# Fitting an antibody Fv to a DUF1801 protein

A lysine on one of the target's helices meets both antibody chains at once, forming a salt bridge with VH and a hydrogen bond with VL. It belongs to a largely helical site on a DUF1801 domain-containing protein from Maritalea.

Target sequence: MSVVQTLILKIKAKTHLSDIIDQKIGEYQTAHRDVLCQLRALIHQVGANTAGCGQIVEALKWNQISFLTQKPKSGTTIRFDKNSSGTISLYVNCNTSLIERFRHHYPKDFTYIGTREVVLPADLSVVKTELAHMIAMALTYHQNKRNQI

Starting Fv: VH: EVQLQESGPSLVKPSQTLSLTCSVTGDSRSFKFWSWIRKFPGNKLEYMGYIFLNGNTYYHPSLKSRISITRDTSKNQHYLQLSSVTTEDTATYYCANWDGDYWGEGTLVTVSA VL: DIVLTQSPATLSVTPGDSVSLSCRASQSIYQVLHWYQQKSHESPRLLIKYASIRASGIPSRFSGSGSGTDFTLSINSVETEDFGMYFCQQDYKGPYTFGGGTKLEIK

Backbone model:
């Protein structure tokens, strides 16, 4: 396999992953698609403006749109999917203290279910600043863990 | 309905401090991120900076030594101060929310001797 | 700094024409690009947010596309009220920047 063929495969692999997320978003109802597109953009925006955040990597985990950090692995995985209430939820790893911290900072802005779920409103504009802060905490969870007690 | 309105002097002398106020009316509780933008003669726009609800600020690096953005949440106002102005600071100044859905009407500030 | 380069600088068209305006970023900004319209003596008006999402109240003849570094604003069947300046803007990474603008004018 030539160097050129290797580069083509790397480009196609990156494009294919991006296409997979676009295709996955396309499987949702129209109202959910707009919310998911906004969340996808917000993840990248917050990551770029948060000190210590690693590179954002998009993936499907358990058939859910997922965002990971690498180089460094600064935070925990964030996932989005529709919920039973007809909106979109944000999910984090249940072994983190993130839901407890979110509830402490924003007790009235969101509904929290268990130790891994934040129910988002249909209109993100009303909570965008709070959501951006929560995303930043998740994306730097491993970097800031020692400083957050 | 939310409305934003800039106020302050229209003429400032070189070396002085430019001070502007953005007043927000309507349901401003949904706006937790307030920005200042200016438009120079010749249609060039510059994002000057913003302030978050928690008081954190961002300033354009070229302005960082001269700019201050502050707020008074009890008055639904936020403020721009730009020190040591020159004629190159002549512009129309706008305040806006983070989403860019709402902009003030803009106020022309001329810096002239 | 992330530079946004808009082309063409001026676009002269007849009402009813369909047009595309280009914005190119100096590095990837993913989908974190917004389009504004500014008519003479008016404040900027948000048209498209996050590359492709129409802002509230914006007619369907406006659409946006692109990701990464290459972005397009399309106006299907230009109306007389559409003439004016169009700016792209990124707030992906500070310093946040605007493009130089495209003037849409009557032919």
């Amino acid at each position: 396999m030539s160097v050129v063929q290797t580069l083509i495969l790397k480009i196609k692999a990156k494009t294919h992953l991006s296409d997979i997320i676009d295709q996955k978003i396309g499987e949702y109802q129209t109202a959910h698609r707009d919310v998911l597109c906004q969340l996808r953009a917000l993840i990248h925006q917050v990551g770029a403006n948060t000190a210590g955040c690693g590179q954002i990597v998009e993936a499907l985990k358990w058939n859910q749109i997922s965002f990971l950090t690498q180089k460094p692995k600064s935070g925990t995985t964030i996932r989005f999917d529709k919920n039973s209430s007809g909106t979109i939820s944000l999910y984090v790893n249940c072994n983190t203290s993130l839901i407890e911290r979110f509830r402490h900072h924003y007790p009235k802005d969101f509904t929290y279910i268990g130790t891994r779920e934040v129910v988002l409103p249909a209109d993100l504009s009303v909570v965008k600043t709070e959501l951006a802060h929560m995303i930043a905490m998740a994306l730097t969870y491993h970097q800031n863990k020692r400083n957050q007690i | 309905e939310v409305q934003l309105q800039e106020s302050g002097p229209s003429l400032v002398k070189p070396s002085q401090t430019l001070s502007l106020t953005c007043s927000v009316t309507g349901d401003s509780r949904s706006f937790k991120f307030w920005s200042w933008i200016r438009k120079f003669p010749g249609n060039k726009l510059e994002y000057m900076g913003y302030i978050f609800l928690n008081g954190n600020t961002y300033y354009h690096p070229s302005l960082k030594s001269r700019i201050s953005i502050t707020r008074d949440t009890s008055k639904n106002q936020h403020y721009l101060q730009l020190s040591s102005v020159t004629t190159e600071d002549t512009a129309t100044y706008y305040c806006a929310n983070w989403d860019g859905d709402y902009w003030g009407e803009g106020t022309l500030v001329t810096v002239s001797a | 700094d992330i530079v946004l380069t808009q082309s063409p600088a001026t676009l002269s068209v007849t009402p009813g024409d369909s047009v595309s305006l280009s914005c190119r970023a100096s590095q990837s900004i993913y989908q974190v690009l917004h389009w504004y319209q500014q008519k003479s003596h008016e404040s900027p008006r948000l048209l498209i947010k996050y590359a492709s999402i129409r802002a509230s109240g914006i007619p369907s003849r406006f659409s946006g596309s692109g990701s990464g570094t290459d972005f397009t604003l399309s106006i299907n069947s230009v109306e007389t009220e559409d003439f004016g300046m169009y700016f792209c803007q990124q707030d992906y990474k500070g310093p946040y920047t605007f493009g130089g603008g495209t003037k849409l004018e009557i032919k």

All structures and binding outcomes here are computed predictions, with no measurements behind them. Numbering runs sequentially along each chain. Antibody residues carry VH or VL, and all others are the target's. Each mutant is compared with the template, the best design so far.

## Histidine in place of VH Leu53, leucine in place of VL Gly94

VH Leu53, in CDR-H2, has no lasting contact, while VL Gly94, in CDR-L3, grazes Asn49. Against the target, the pair makes for a much worse predicted binder. No reliable binding arrangement emerges, so the cause stays hidden.

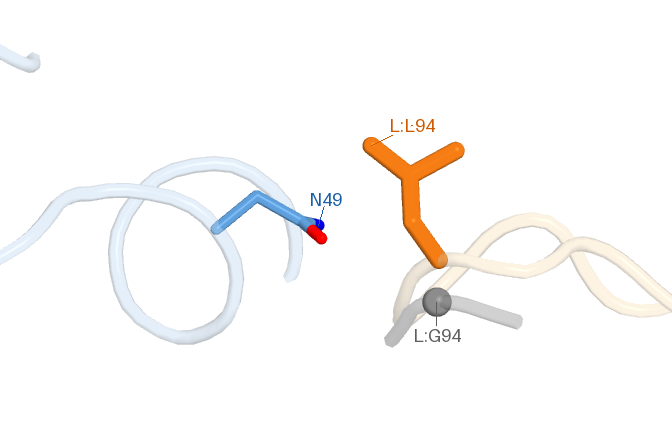
Leucine in place of VL Gly94 near Asn49, with the old side chain gray, the new one orange and target residues blue. Throughout, dashed lines are the polar contacts of just the one model drawn; some don't hold up in repeat predictions, and the text doesn't count them.

## Glycine in place of VH Asp99, threonine in place of VL Tyr92

VH Asp99, in CDR-H3, forms the salt bridge with Lys128. VL Tyr92 rests against His44, Gln45 and Ala48, with a backbone hydrogen bond to Asn49. In simulations, this mutant binds far less favorably than the template. Its placement is uncertain, and losing either the charge or the ring could be responsible.

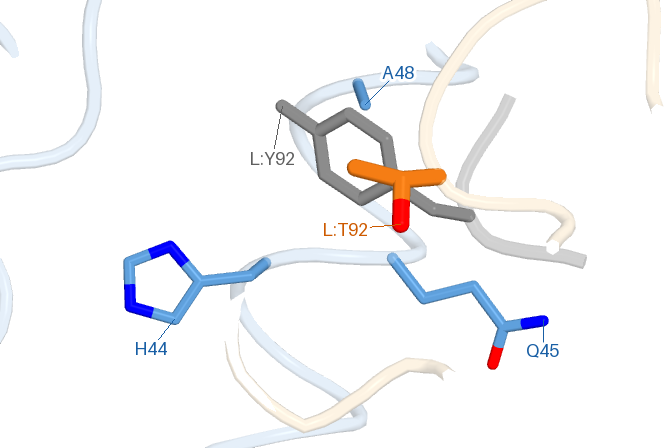
Threonine in place of VL Tyr92, with His44, Gln45 and Ala48.

## Glutamate in place of VH Asn56, asparagine in place of VL Val32

VH Asn56 makes no steady contact, and VL Val32, in CDR-L1, lies against Ala41 and Gln45. Owing to these mutations, the modelled complex strengthens greatly, and the mutant becomes the template.

VH Glu56 also stays clear of the target, but VL Asn32 touches Ala41 and hydrogen-bonds to its backbone. New contacts join VH Trp98 to Thr129, VL Lys93 to Ala48, and the VL Gly94 backbone to Asn49. The amide may seat the Fv better, though this pairing cannot assign credit.

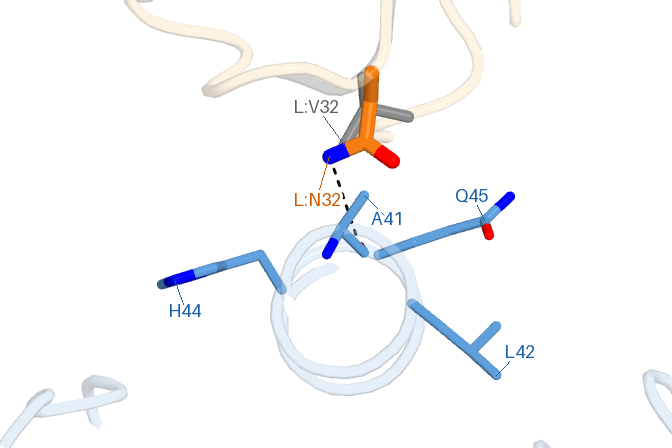
Asparagine in place of VL Val32, with Ala41, Leu42, His44 and Gln45.

## Glycine in place of VL Ile53, tryptophan in place of VL Tyr96

VL Ile53, in CDR-L2, leans on Asp34, and VL Tyr96 hydrogen-bonds to Gln45. The combination makes for a much poorer predicted binder. Glycine loses the contact, and tryptophan, lacking the hydroxyl, only brushes Gln45. VH Phe33 gains Thr129 while VH Lys32 stops packing against Glu130, suggesting a shift across the interface.

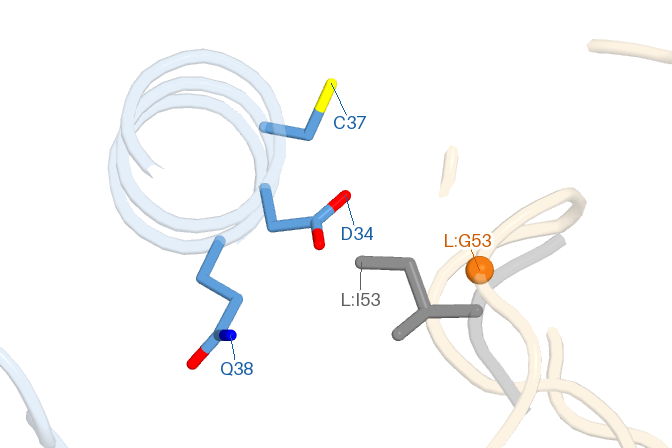
Glycine in place of VL Ile53, with Asp34, Cys37 and Gln38.

## Threonine in place of VH Asp99, histidine in place of VL Gln31, phenylalanine in place of VL Tyr92

VH Asp99 pairs with Lys128, VL Gln31 skims Arg40, and VL Tyr92 contacts His44, Ala48 and Asn49. The simulated mutant binds far less favorably and finds no dependable position. Losing the salt bridge is one plausible cause among several.

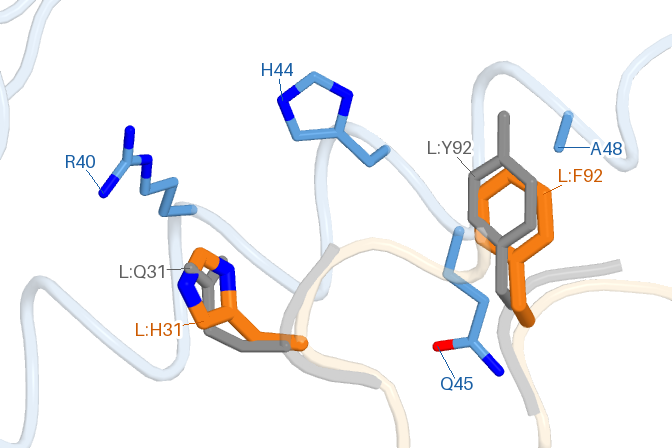
Phenylalanine in place of VL Tyr92 and histidine in place of VL Gln31, with Arg40, His44, Gln45 and Ala48.

## Arginine in place of VH Ser30, histidine in place of VH Leu53, leucine in place of VL Gly94

Neither VH residue holds the target, while VL Gly94 bonds to Asn49 through its backbone. With these mutations the predicted complex strengthens, and all three are carried forward.

VH Arg30, in CDR-H1, forms a salt bridge with Asp123, and VH His53 grazes Thr129. VL Leu94 keeps the backbone bond and adds packing against Asn49. The latter two mutations fared badly in the starting design, so their effect appears to depend on the arginine, the updated template, or both.

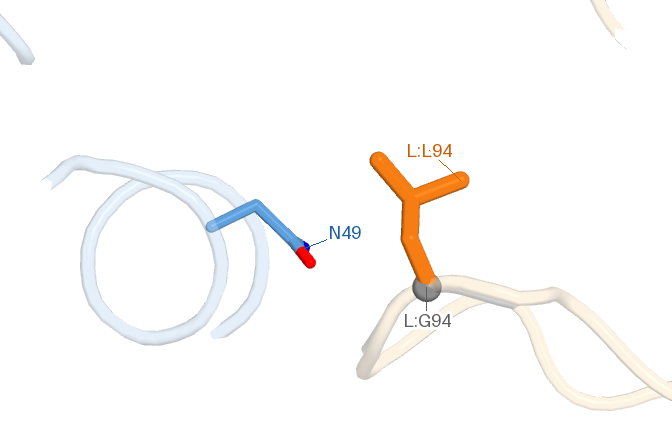
Leucine in place of VL Gly94, beside Asn49.

## Glutamate in place of VH Asp99

The aspartate pairs with Lys128. Lengthening it makes for a worse predicted binder. Glutamate touches the lysine but forms no salt bridge, probably because the extra methylene misplaces the carboxylate. Charge alone seems insufficient here.

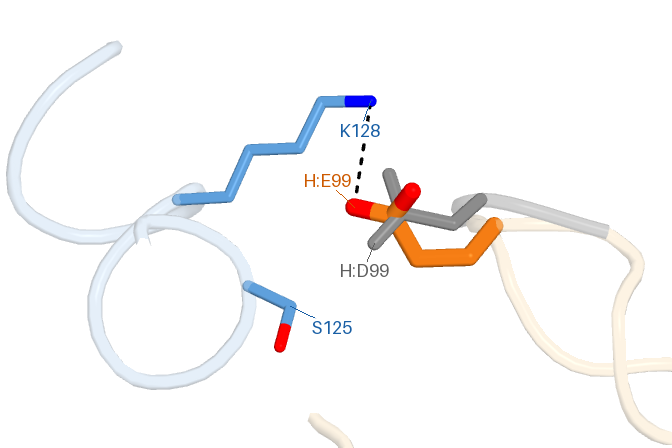
Glutamate in place of VH Asp99, with Ser125 and Lys128.

## Phenylalanine in place of VL Tyr92

The tyrosine sits against His44 and Ala48, its backbone bonded to Asn49. In simulations, the phenylalanine mutant binds far less favorably. The same contacts persist, so they do not explain the drop, although the missing hydroxyl is the only chemical difference.

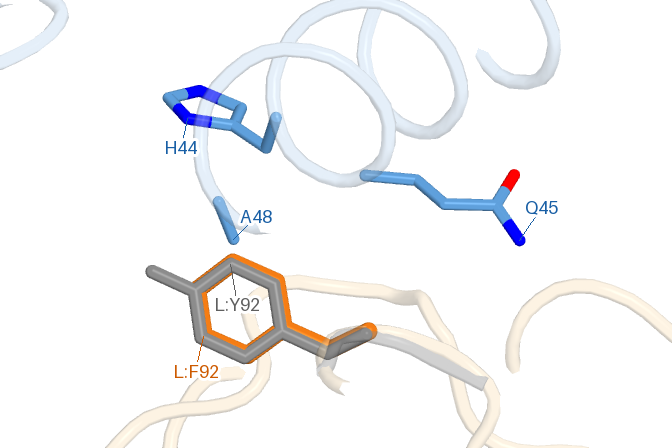
Phenylalanine in place of VL Tyr92, with His44, Gln45 and Ala48.

## Glutamine in place of VL Tyr30

This CDR-L1 tyrosine lies against His44. Owing to the mutation, the modelled complex weakens sharply. Glutamine still reaches His44, but a flexible amide presumably covers the imidazole less well than a broad, rigid ring.

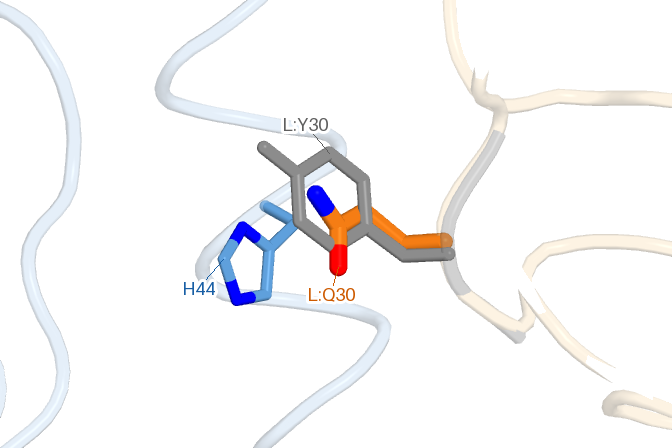
Glutamine in place of VL Tyr30, beside His44.

## Valine in place of VH Lys32

This CDR-H1 lysine forms salt bridges with Asp109 and Glu130 and packs against the latter. Valine makes for a worse predicted binder. It merely brushes Thr129, and likely lacks both the reach and the charge this acidic patch calls for.

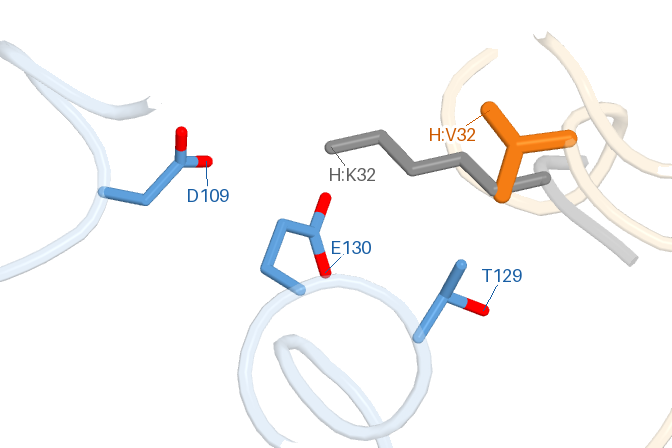
Valine in place of VH Lys32, with Asp109, Thr129 and Glu130.

## Glutamine in place of VH Trp98, histidine in place of VL Tyr96

VH Trp98 nestles among Leu42, Lys128, Thr129 and Ala132, while VL Tyr96 bonds to Gln45. The simulated mutant binds far less favorably, with no trustworthy arrangement. Removing the large indole probably costs much nonpolar packing, but the histidine may share the blame.

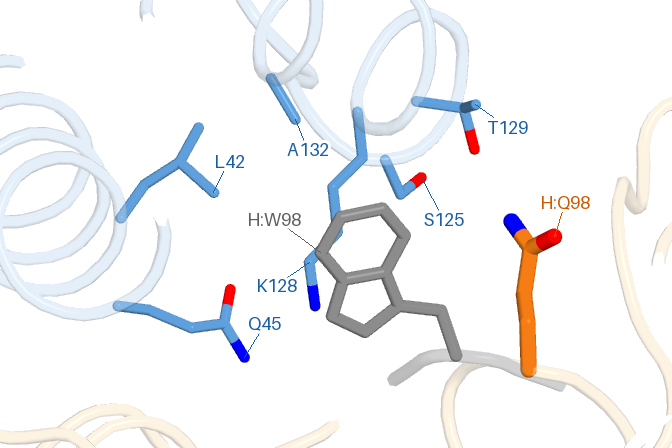
Glutamine in place of VH Trp98, with Leu42, Gln45, Ser125, Lys128, Thr129 and Ala132.

## Asparagine in place of VH Phe52

This CDR-H2 ring makes only glancing contact with Thr129. Owing to the mutation, the predicted complex strengthens, giving a new template. Asparagine touches Thr129 just as lightly, but neighboring VH His53 now packs against that threonine and hydrogen-bonds to Tyr106. The smaller side chain may let the loop settle closer.

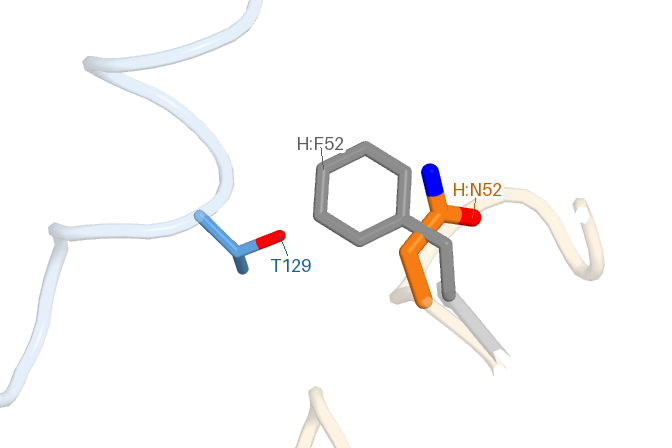
Asparagine in place of VH Phe52, beside Thr129.

## Arginine in place of VL Tyr50

This CDR-L2 tyrosine covers Gln38 and Ala41 and hydrogen-bonds to Lys128. Arginine makes for a much worse predicted binder, with no well-defined placement. Lost ring packing and a positive charge near Lys128 are both plausible reasons.

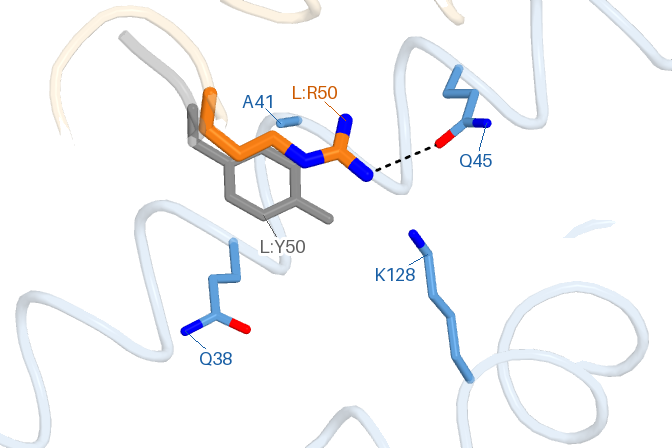
Arginine in place of VL Tyr50, with Gln38, Ala41, Gln45 and Lys128.

## Valine in place of VL Asn32

The asparagine touches Ala41 and bonds to its backbone. In simulations, restoring the original valine gives far less favorable binding.

Valine packs against Ala41 and Gln45 but cannot make that bond. VL Ile53 gains contact with Gln38 and VL Asp91 a hydrogen bond to Gln45, while VH His53 loses Tyr106 and Thr129, and VH Trp98 loses Leu42. This isolated reversal suggests that the asparagine helps position both chains.

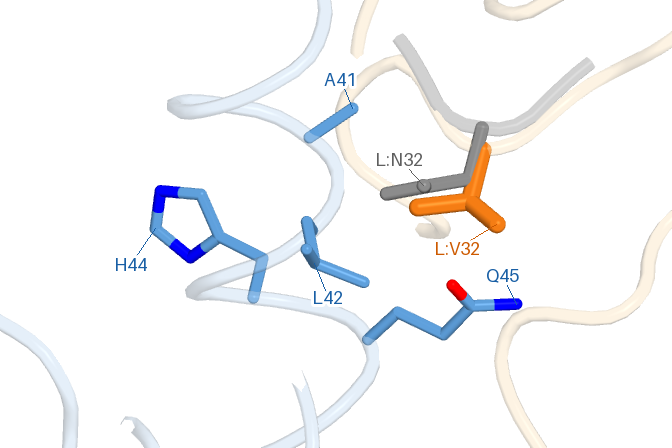
Valine in place of VL Asn32, with Ala41, Leu42, His44 and Gln45.

## Leucine in place of VL Tyr30, serine in place of VL Leu94

VL Tyr30 rests on His44, and VL Leu94 holds Asn49 by packing and a backbone bond. With both replaced, the modelled complex weakens greatly and its geometry becomes uncertain. This fits a preference for a ring beside His44, though serine's share is unknown.

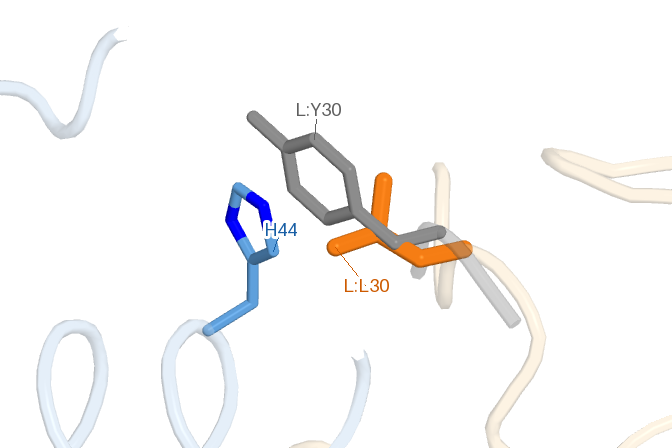
Leucine in place of VL Tyr30, beside His44.

## What the target asks of a binder

The best design is the mutant that introduces VH Asn52. It also carries VH Arg30, VH His53, VH Glu56, VL Asn32 and VL Leu94. Its interface is confidently modelled, and it is predicted to bind far better than the start.

Final Fv: VH: EVQLQESGPSLVKPSQTLSLTCSVTGDSRRFKFWSWIRKFPGNKLEYMGYINHNGETYYHPSLKSRISITRDTSKNQHYLQLSSVTTEDTATYYCANWDGDYWGEGTLVTVSA VL: DIVLTQSPATLSVTPGDSVSLSCRASQSIYQNLHWYQQKSHESPRLLIKYASIRASGIPSRFSGSGSGTDFTLSINSVETEDFGMYFCQQDYKLPYTFGGGTKLEIK

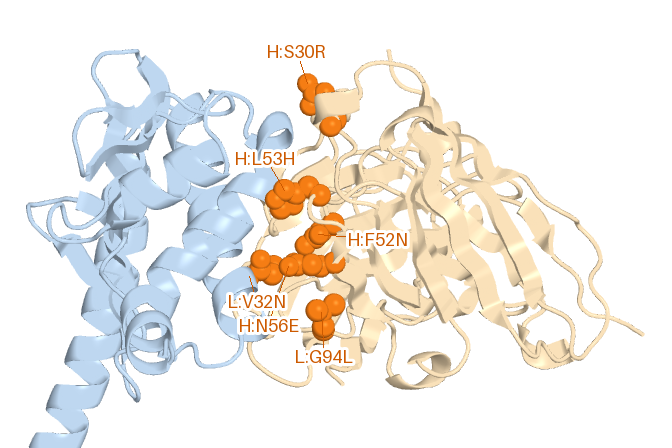
The final complex, target pale blue and binder pale orange, with side chains that differ from the start as orange spheres.

On VH, the predictions favor complementary charges with suitable reach: VH Asp99 for Lys128, VH Lys32 for Glu130 and, less certainly, VH Arg30 for Asp123. They also favor a small polar VH Asn52 beside VH His53, which engages Tyr106 and Thr129. VH Trp98 supplies broad packing, though it is never varied alone.

On VL, they favor VL Asn32 for the Ala41 backbone, VL Tyr30 and VL Tyr92 around His44, and VL Tyr50 over Gln38 and Ala41. Support for VL Ile53, VL Leu94 and VL Tyr96 comes only from combined mutations.

The predictions argue against neutralizing VH Lys32, lengthening VH Asp99, making VL position 32 nonpolar, or replacing these tyrosines. Even a mutation that preserves the contacts can weaken the modelled complex.